Interviewer: The target is a bacterial FAS1-like dehydratase domain-containing protein.

Target sequence: MYIDREKARDHAIAPLPFEVERGRLRFFAETIGLTDPIYHDVDAARRRGHRDLPVPPTFLSNALELEIPNPLGWLAELGGDLTKTTHAEQGFTYHAMAYAGDRLMLERKVVDVYTKKNGALEFVVKNTQVKRDDETLADARFVIVLRHPEATG

Starting minibinder sequence: GLRLVARVLKEDSDDEDAKILRFNVYVAPADSDDDEDEELIAEFEVDKSKLTRGQQLLKILRVLSEQYNRRN

Co-folded model of the target and the binder:
Amino acid sequence: MYIDREKARDHAIAPLPFEVERGRLRFFAETIGLTDPIYHDVDAARRRGHRDLPVPPTFLSNALELEIPNPLGWLAELGGDLTKTTHAEQGFTYHAMAYAGDRLMLERKVVDVYTKKNGALEFVVKNTQVKRDDETLADARFVIVLRHPEATG
Amino acid sequence: GLRLVARVLKEDSDDEDAKILRFNVYVAPADSDDDEDEELIAEFEVDKSKLTRGQQLLKILRVLSEQYNRRN
């Protein structure tokens, strides 16, 4: 079964409110090896000119993929077989700093679906827009490939 | 601002049987949508035969975070 591109682009993924907590930021920084004290110590962050612990851009994609239940549920709702997935792209564009204590809204949208190899490979592109109030702080781009073993590529 | 991208090599994404996915990491200005503005800054591999989907994503994010930290 192939995902219908127009249905996917019209598919509403519920926006995700997300409060940035110091504990989550510290845990993420430890998990990925960010050792700069600004990610762990509020006083160090403030001495460096930050109002609180700064949010690295990869945290918000990680929160969506590791912190929420059923992180590929949106793909399954579109008919994707989660057992046949491969990561193809993960990208970030960071426009402004987020900090611990911020109340963010993550707005996710499928922006493209296309195939290669005569339908053997199906590419799904999802963008996540990270907002604080009406300001976009970051955009994340996620590309995942679904394999279709019945097709010949 | 800053744009960072980890992208699998076309040959590997086009190979439905690939066990090793090779990634290039690029940097570009935040306001650029043009691939020609992307500068290659790192390379890494993901072994699909040894890693779960979550572990693969975590490795990708770790490499991106390392590259972000080096530039900031």

All structures and binding outcomes here are computed, and none is measured.

In the first trial, is N69I likely to reinforce the interaction with the target?

Designer: No, predicted binding stays about the same. Asn69, on the binder's helix, only grazes the target's Leu34 and Tyr39. Isoleucine settles against Leu34, but that nonpolar contact brings no clear benefit, so the starting design stays.

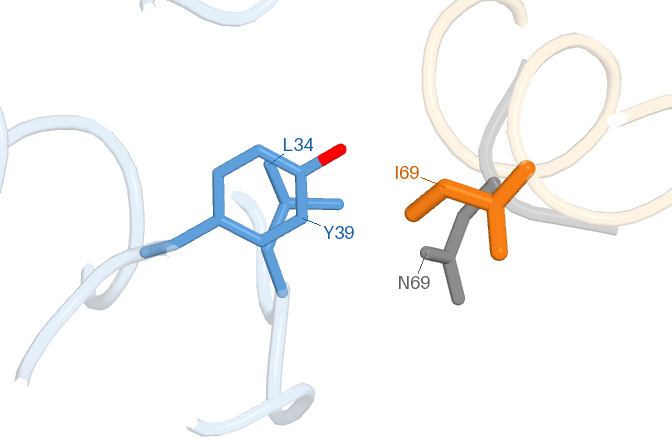
N69I near target Leu34 and Tyr39, with the old side chain in gray, the new one in orange and target residues in blue. These views use one predicted model apiece and draw its polar contacts as dashes; the text counts only contacts that most of the models share.

Interviewer: Does R53F damage binding?

Designer: It doesn't; predicted binding improves. Arg53, on the binder's helix, lies against target Leu72 and His87 and hydrogen-bonds to the backbone of Leu82. Phenylalanine gives up that bond, keeps the packing and a backbone hydrogen bond to His87, and adds contacts with target Thr85, Thr86, Phe142 and Ile144. This largely nonpolar pocket seems to suit an aromatic ring better than a charged group. R53F is carried forward.

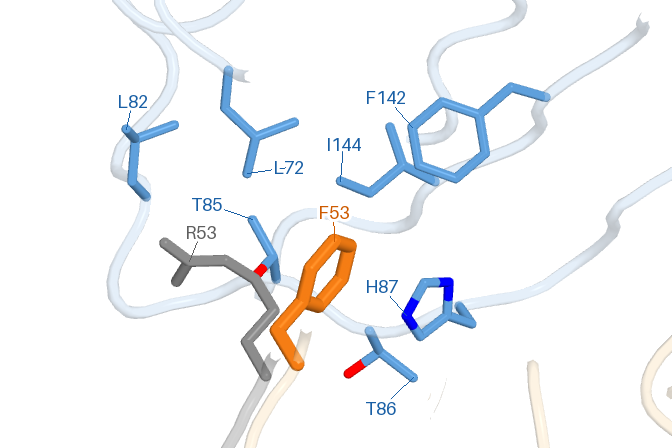
R53F among target Leu72, Leu82, Thr85, Thr86, His87, Phe142 and Ile144.

Interviewer: Does adding L64Y reduce binding?

Designer: Yes, it is predicted to. Leu64 on the binder's helix rests against target Gln90 and Phe92. Tyrosine touches Thr58 and Phe92 and hydrogen-bonds to the Gln90 backbone. Elsewhere, though, binder Val5 loses target Gly91, and binder Leu21 and Lys48 lose target Thr86. The larger ring may be nudging the binder out of place. Leucine stays.

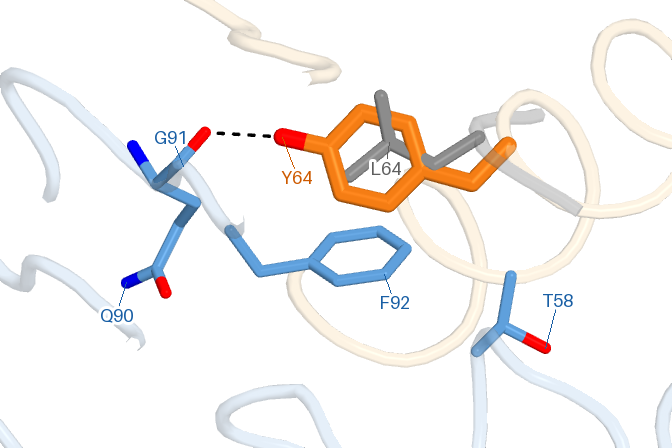
L64Y beside target Thr58, Gln90, Gly91 and Phe92.

Interviewer: So if I introduce G1W, does binding go down?

Designer: Yes, modelled binding drops. Gly1, at the binder's tip, hardly reaches target Tyr94. Tryptophan forms a backbone hydrogen bond with it and lies against both Tyr94 and Met97. These added contacts don't explain the decline, and the mutation is set aside.

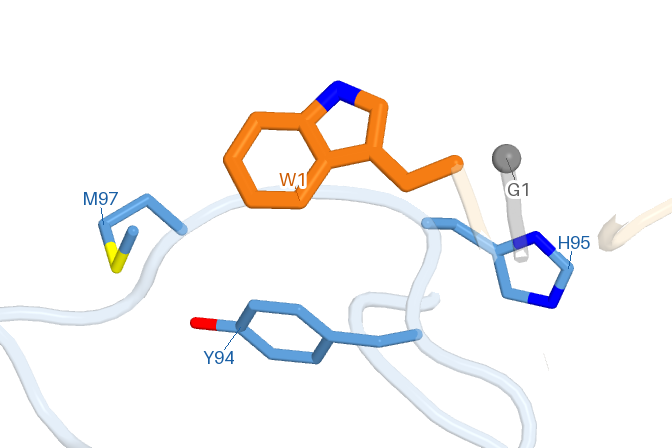
G1W near target Tyr94, His95 and Met97.

Interviewer: Would you keep the R7D variant or drop it?

Designer: Drop it; predicted binding suffers. Arg7, on the binder's first strand, forms a salt bridge with target Glu89. Aspartate puts a negative charge beside that glutamate, probably turning attraction into repulsion. Binder Leu21 also loses contact with target Thr86.

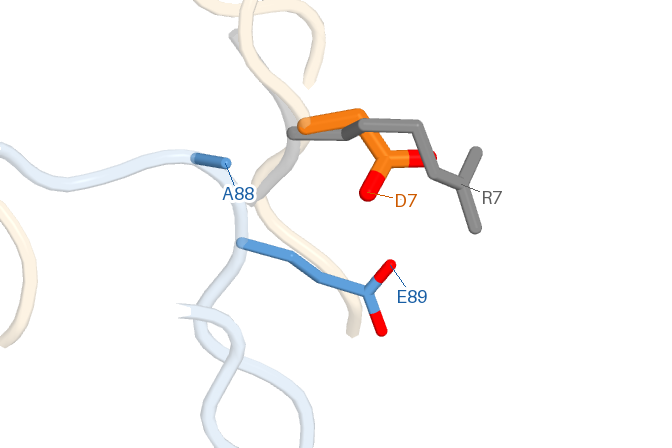
R7D next to target Ala88 and Glu89.

Interviewer: Is D14F likely to reinforce the interaction?

Designer: Yes, the prediction is for stronger binding. Asp14, in a binder loop, forms a salt bridge with target Lys116 and touches Lys117. Phenylalanine instead lies against target Thr86, Ala88, Leu121, Phe123 and Val145. Binder Glu11 now pairs with Lys116, and binder Asp15 with Lys117, while binder Lys10 no longer sits near the like charge of Lys116.

Contacts with target Gly91 and Thr86 are lost elsewhere, but the loop appears to gain more by covering a hydrophobic patch while still pairing with the lysines. D14F joins R53F in the best design so far.

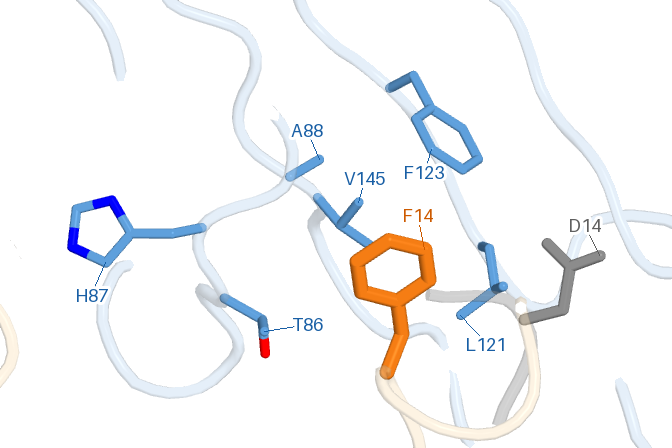
D14F, with the old binder laid onto the new pose, among target Thr86, Ala88, Leu121, Phe123 and Val145.

Interviewer: Assess whether L2M damages binding.

Designer: It doesn't; computed binding is stable. Leu2, on the binder's first strand, hydrogen-bonds to target Tyr94 backbone to backbone, and methionine does likewise. Target Phe92 gains contact with binder Leu61 and loses it with binder Leu4. With no clear advantage, the mutation is not kept.

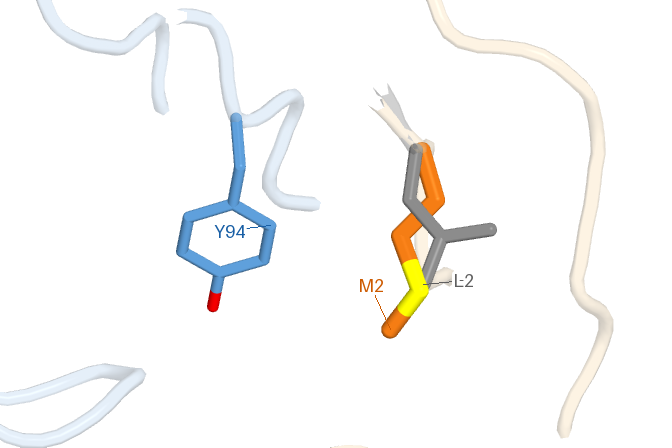
L2M beside target Tyr94.

Interviewer: Does S65A reduce binding?

Designer: No, binding is expected to hold. Ser65 on the binder's helix touches target Leu34 and hydrogen-bonds to Thr58. Alanine loses that bond but rests against Leu34 and Pro57. The backbone of binder Leu61 picks up a hydrogen bond to Thr58, while binder Leu4 loses its packing against target Phe92. These changes may roughly cancel, and serine stays.

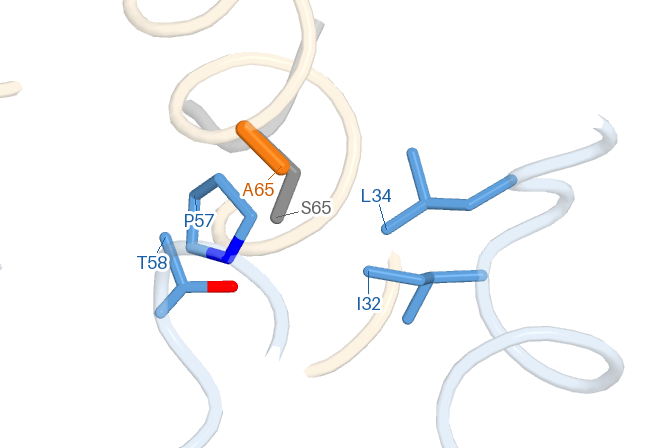
S65A near target Ile32, Leu34, Pro57 and Thr58.

Interviewer: If I introduce L2I, does binding go down?

Designer: No, it holds steady in the prediction. The backbone bond to target Tyr94 survives again. Binder Leu61 trades target Ala63 for Asn62, and binder Leu57 loses target Leu66. Since leucine, methionine and isoleucine fare alike, position 2 probably contributes mainly through its backbone. Leu2 remains.

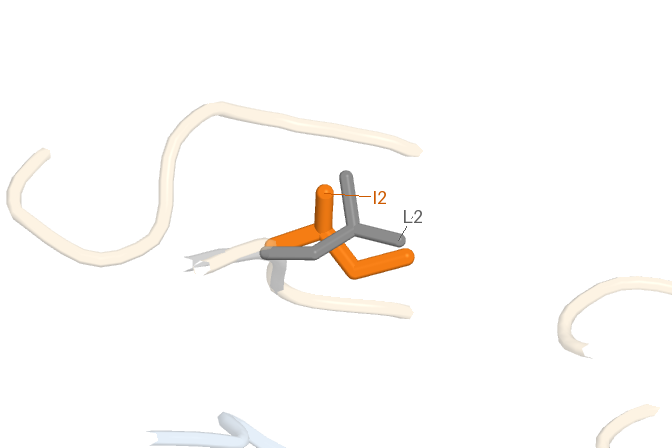
L2I on the binder, with no target residue close enough to be drawn.

Interviewer: Would you keep L4N or drop it?

Designer: Drop it; binding is predicted to weaken. Leu4, on the binder's first strand, meets target Phe92 through both a backbone hydrogen bond and packing. Asparagine keeps only the bond. That suggests the nonpolar contact has value, although L2M and S65A lose it without a clear penalty. Placing a polar amide beside the ring may be the additional cost.

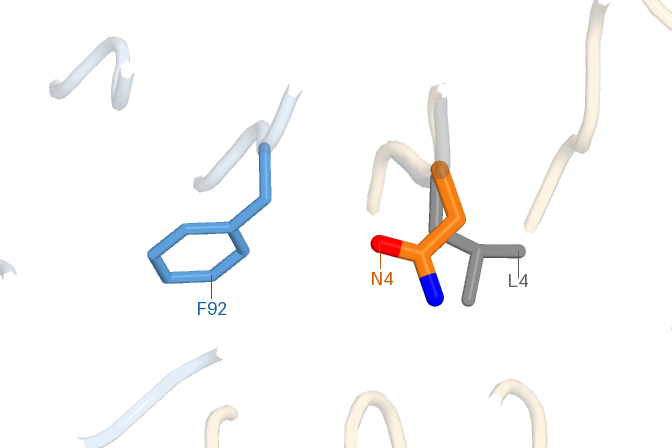
L4N next to target Phe92.

Interviewer: Is Y68F likely to strengthen the interaction?

Designer: No, the modelled interaction is left much as it is. Tyr68, late in the binder's helix, lies against target Pro57 and Tyr94. Phenylalanine keeps both and also reaches Phe92. The hydroxyl looks dispensable, but removing it gives no clear gain, so tyrosine stays.

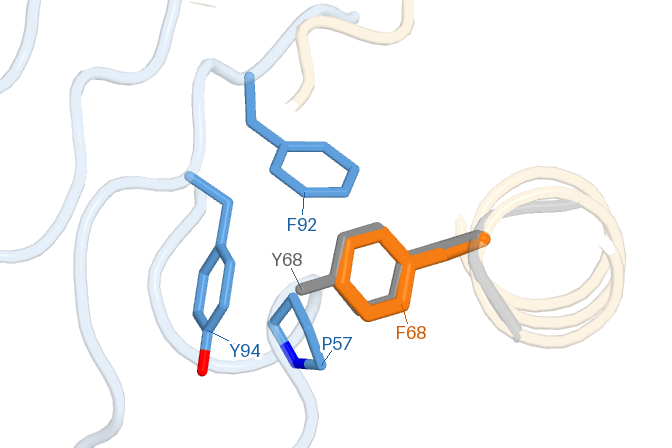
Y68F among target Pro57, Phe92 and Tyr94.

Interviewer: Does E11D harm binding?

Designer: It doesn't; predicted binding is stable. Glu11 in the binder's loop leans on target Lys116 and forms a salt bridge with it. The shorter aspartate preserves the bridge and touches target Leu121 instead. The charge seems to matter more than the length, and Glu11 is retained.

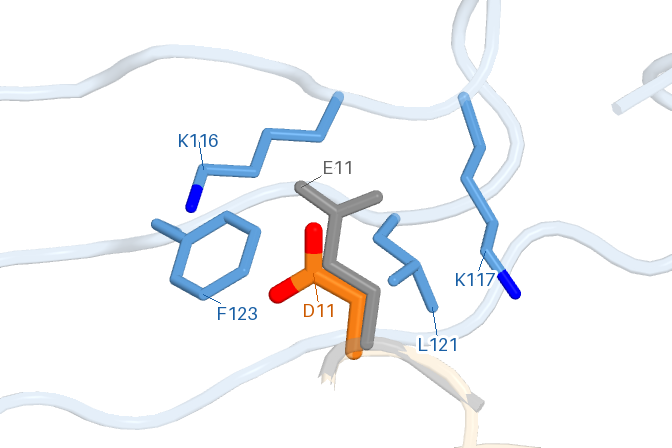
E11D near target Lys116, Lys117, Leu121 and Phe123.

Interviewer: With Phe14 now in the binder, does L64Y reduce binding?

Designer: Yes, and the predicted loss is large. Tyrosine keeps leucine's contacts with target Gln90 and Phe92, adding Thr58 and a hydrogen bond to the Gln90 backbone, while binder Leu4 loses its packing against Phe92. In both trials, tyrosine gains local contacts and disturbs others, which suggests too little room for it. Leu64 stays.

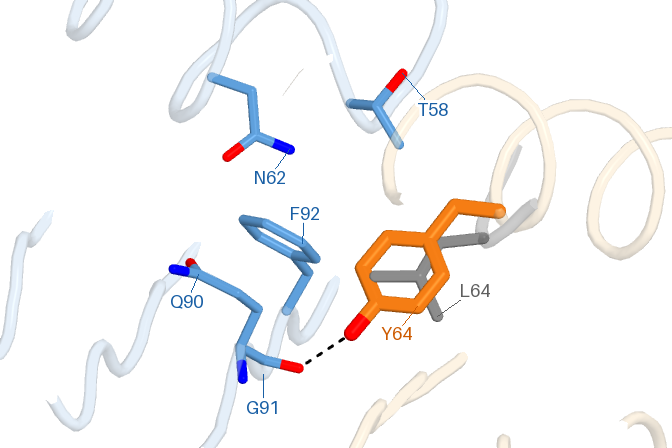
L64Y beside target Thr58, Asn62, Gln90, Gly91 and Phe92.

Interviewer: And if I introduce L21Y, does binding go down?

Designer: Yes, computed binding falls. Leu21, on the binder's second strand, rests on target Thr86. Tyrosine keeps that contact, reaches His87, and hydrogen-bonds to Thr86 and the His87 backbone. The contacts alone don't account for the result, and leucine is retained.

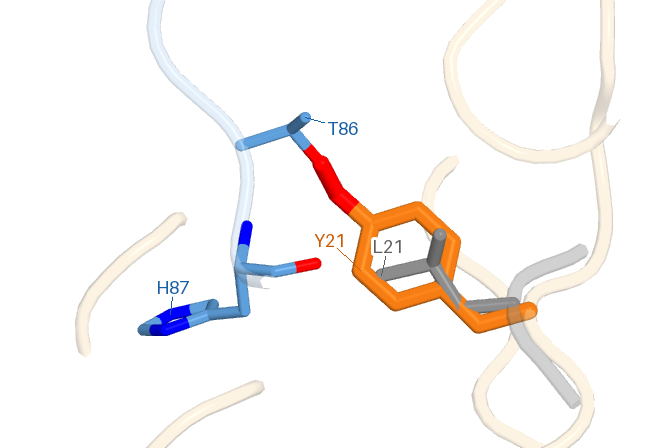
L21Y next to target Thr86 and His87.

Interviewer: Would you keep or drop E16Y?

Designer: Drop it; modelled binding suffers. Glu16, in the binder's loop, lies against target Arg147. Tyrosine spreads over target Ala120, Leu121, Arg147, His148 and Pro149, with hydrogen bonds to the backbones of Ala120 and His148. Losing a negative charge near the arginine could matter, but the glutamate shows no salt bridge, so the cause is uncertain.

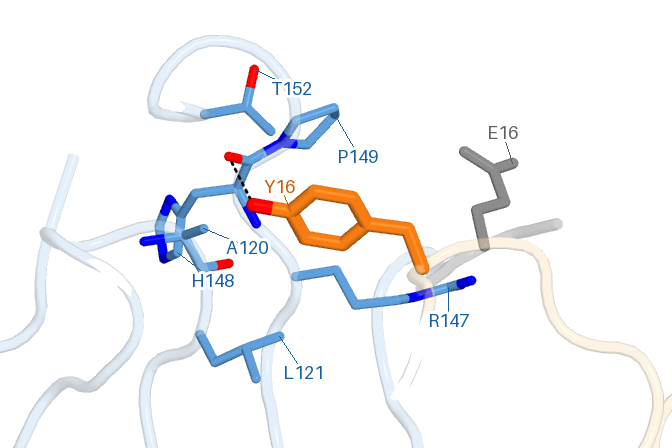
E16Y among target Ala120, Leu121, Arg147, His148 and Pro149.

Interviewer: Is A6Q likely to reinforce the interaction?

Designer: No, it is predicted to undermine it severely. Ala6, on the binder's first strand, shares a backbone hydrogen bond with target Gln90. Glutamine keeps it, but packing is lost between binder Glu11 and target Lys116, binder Leu58 and target Thr31, and binder Leu64 and target Gln90. Such scattered losses suggest that the longer, polar side chain disturbs how the whole binder sits. Alanine stays.

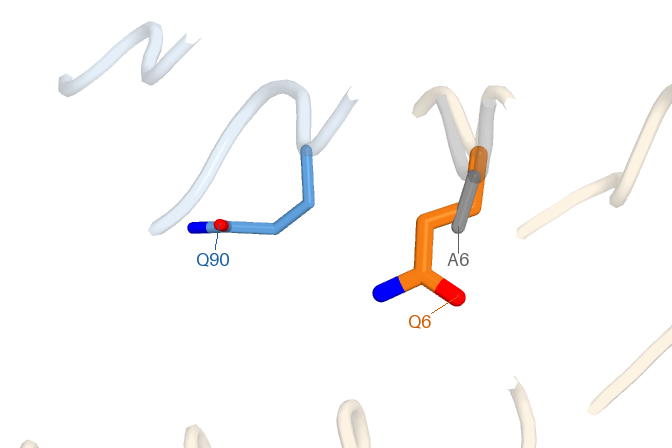
A6Q beside target Gln90.

Interviewer: Which design comes out best overall?

Designer: The R53F/D14F variant, which is predicted to bind far better than the starting design.

Final sequence: GLRLVARVLKEDSFDEDAKILRFNVYVAPADSDDDEDEELIAEFEVDKSKLTFGQQLLKILRVLSEQYNRRN

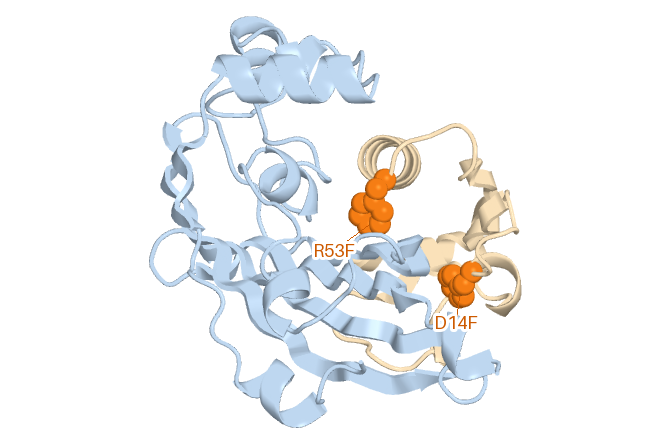
The whole final complex, with the target in pale blue, the binder in pale orange and the side chains changed by R53F/D14F as orange spheres.

Interviewer: What does this target want from a binder?

Designer: The predictions favor a strand that pairs its backbone with the target's, joining binder positions 2, 4, 6 and 8 to target Tyr94, Phe92, Gln90 and Ala88. Along that strand, they prefer a nonpolar side chain at 4, a small one at 6 and a positive charge at 7, facing target Glu89.

They also favor phenylalanine at binder positions 53 and 14, the first against target Leu72, Phe142 and Ile144, the second against Leu121, Phe123 and Val145. Acidic residues in the binder's loop complement target Lys116 and Lys117, and leucine at helix position 64 fits against target Gln90 and Phe92. Binder positions 2, 11, 65, 68 and 69 tolerate the mutations tried.

The changes to avoid in the binder are an acid at 7, polar amides at 4 or 6, tryptophan at 1, and tyrosine at 16, 21 or 64. Those aromatic mutations all add local contacts yet lower predicted binding, so a ring appears to help only where the target offers a nonpolar surface with room for it.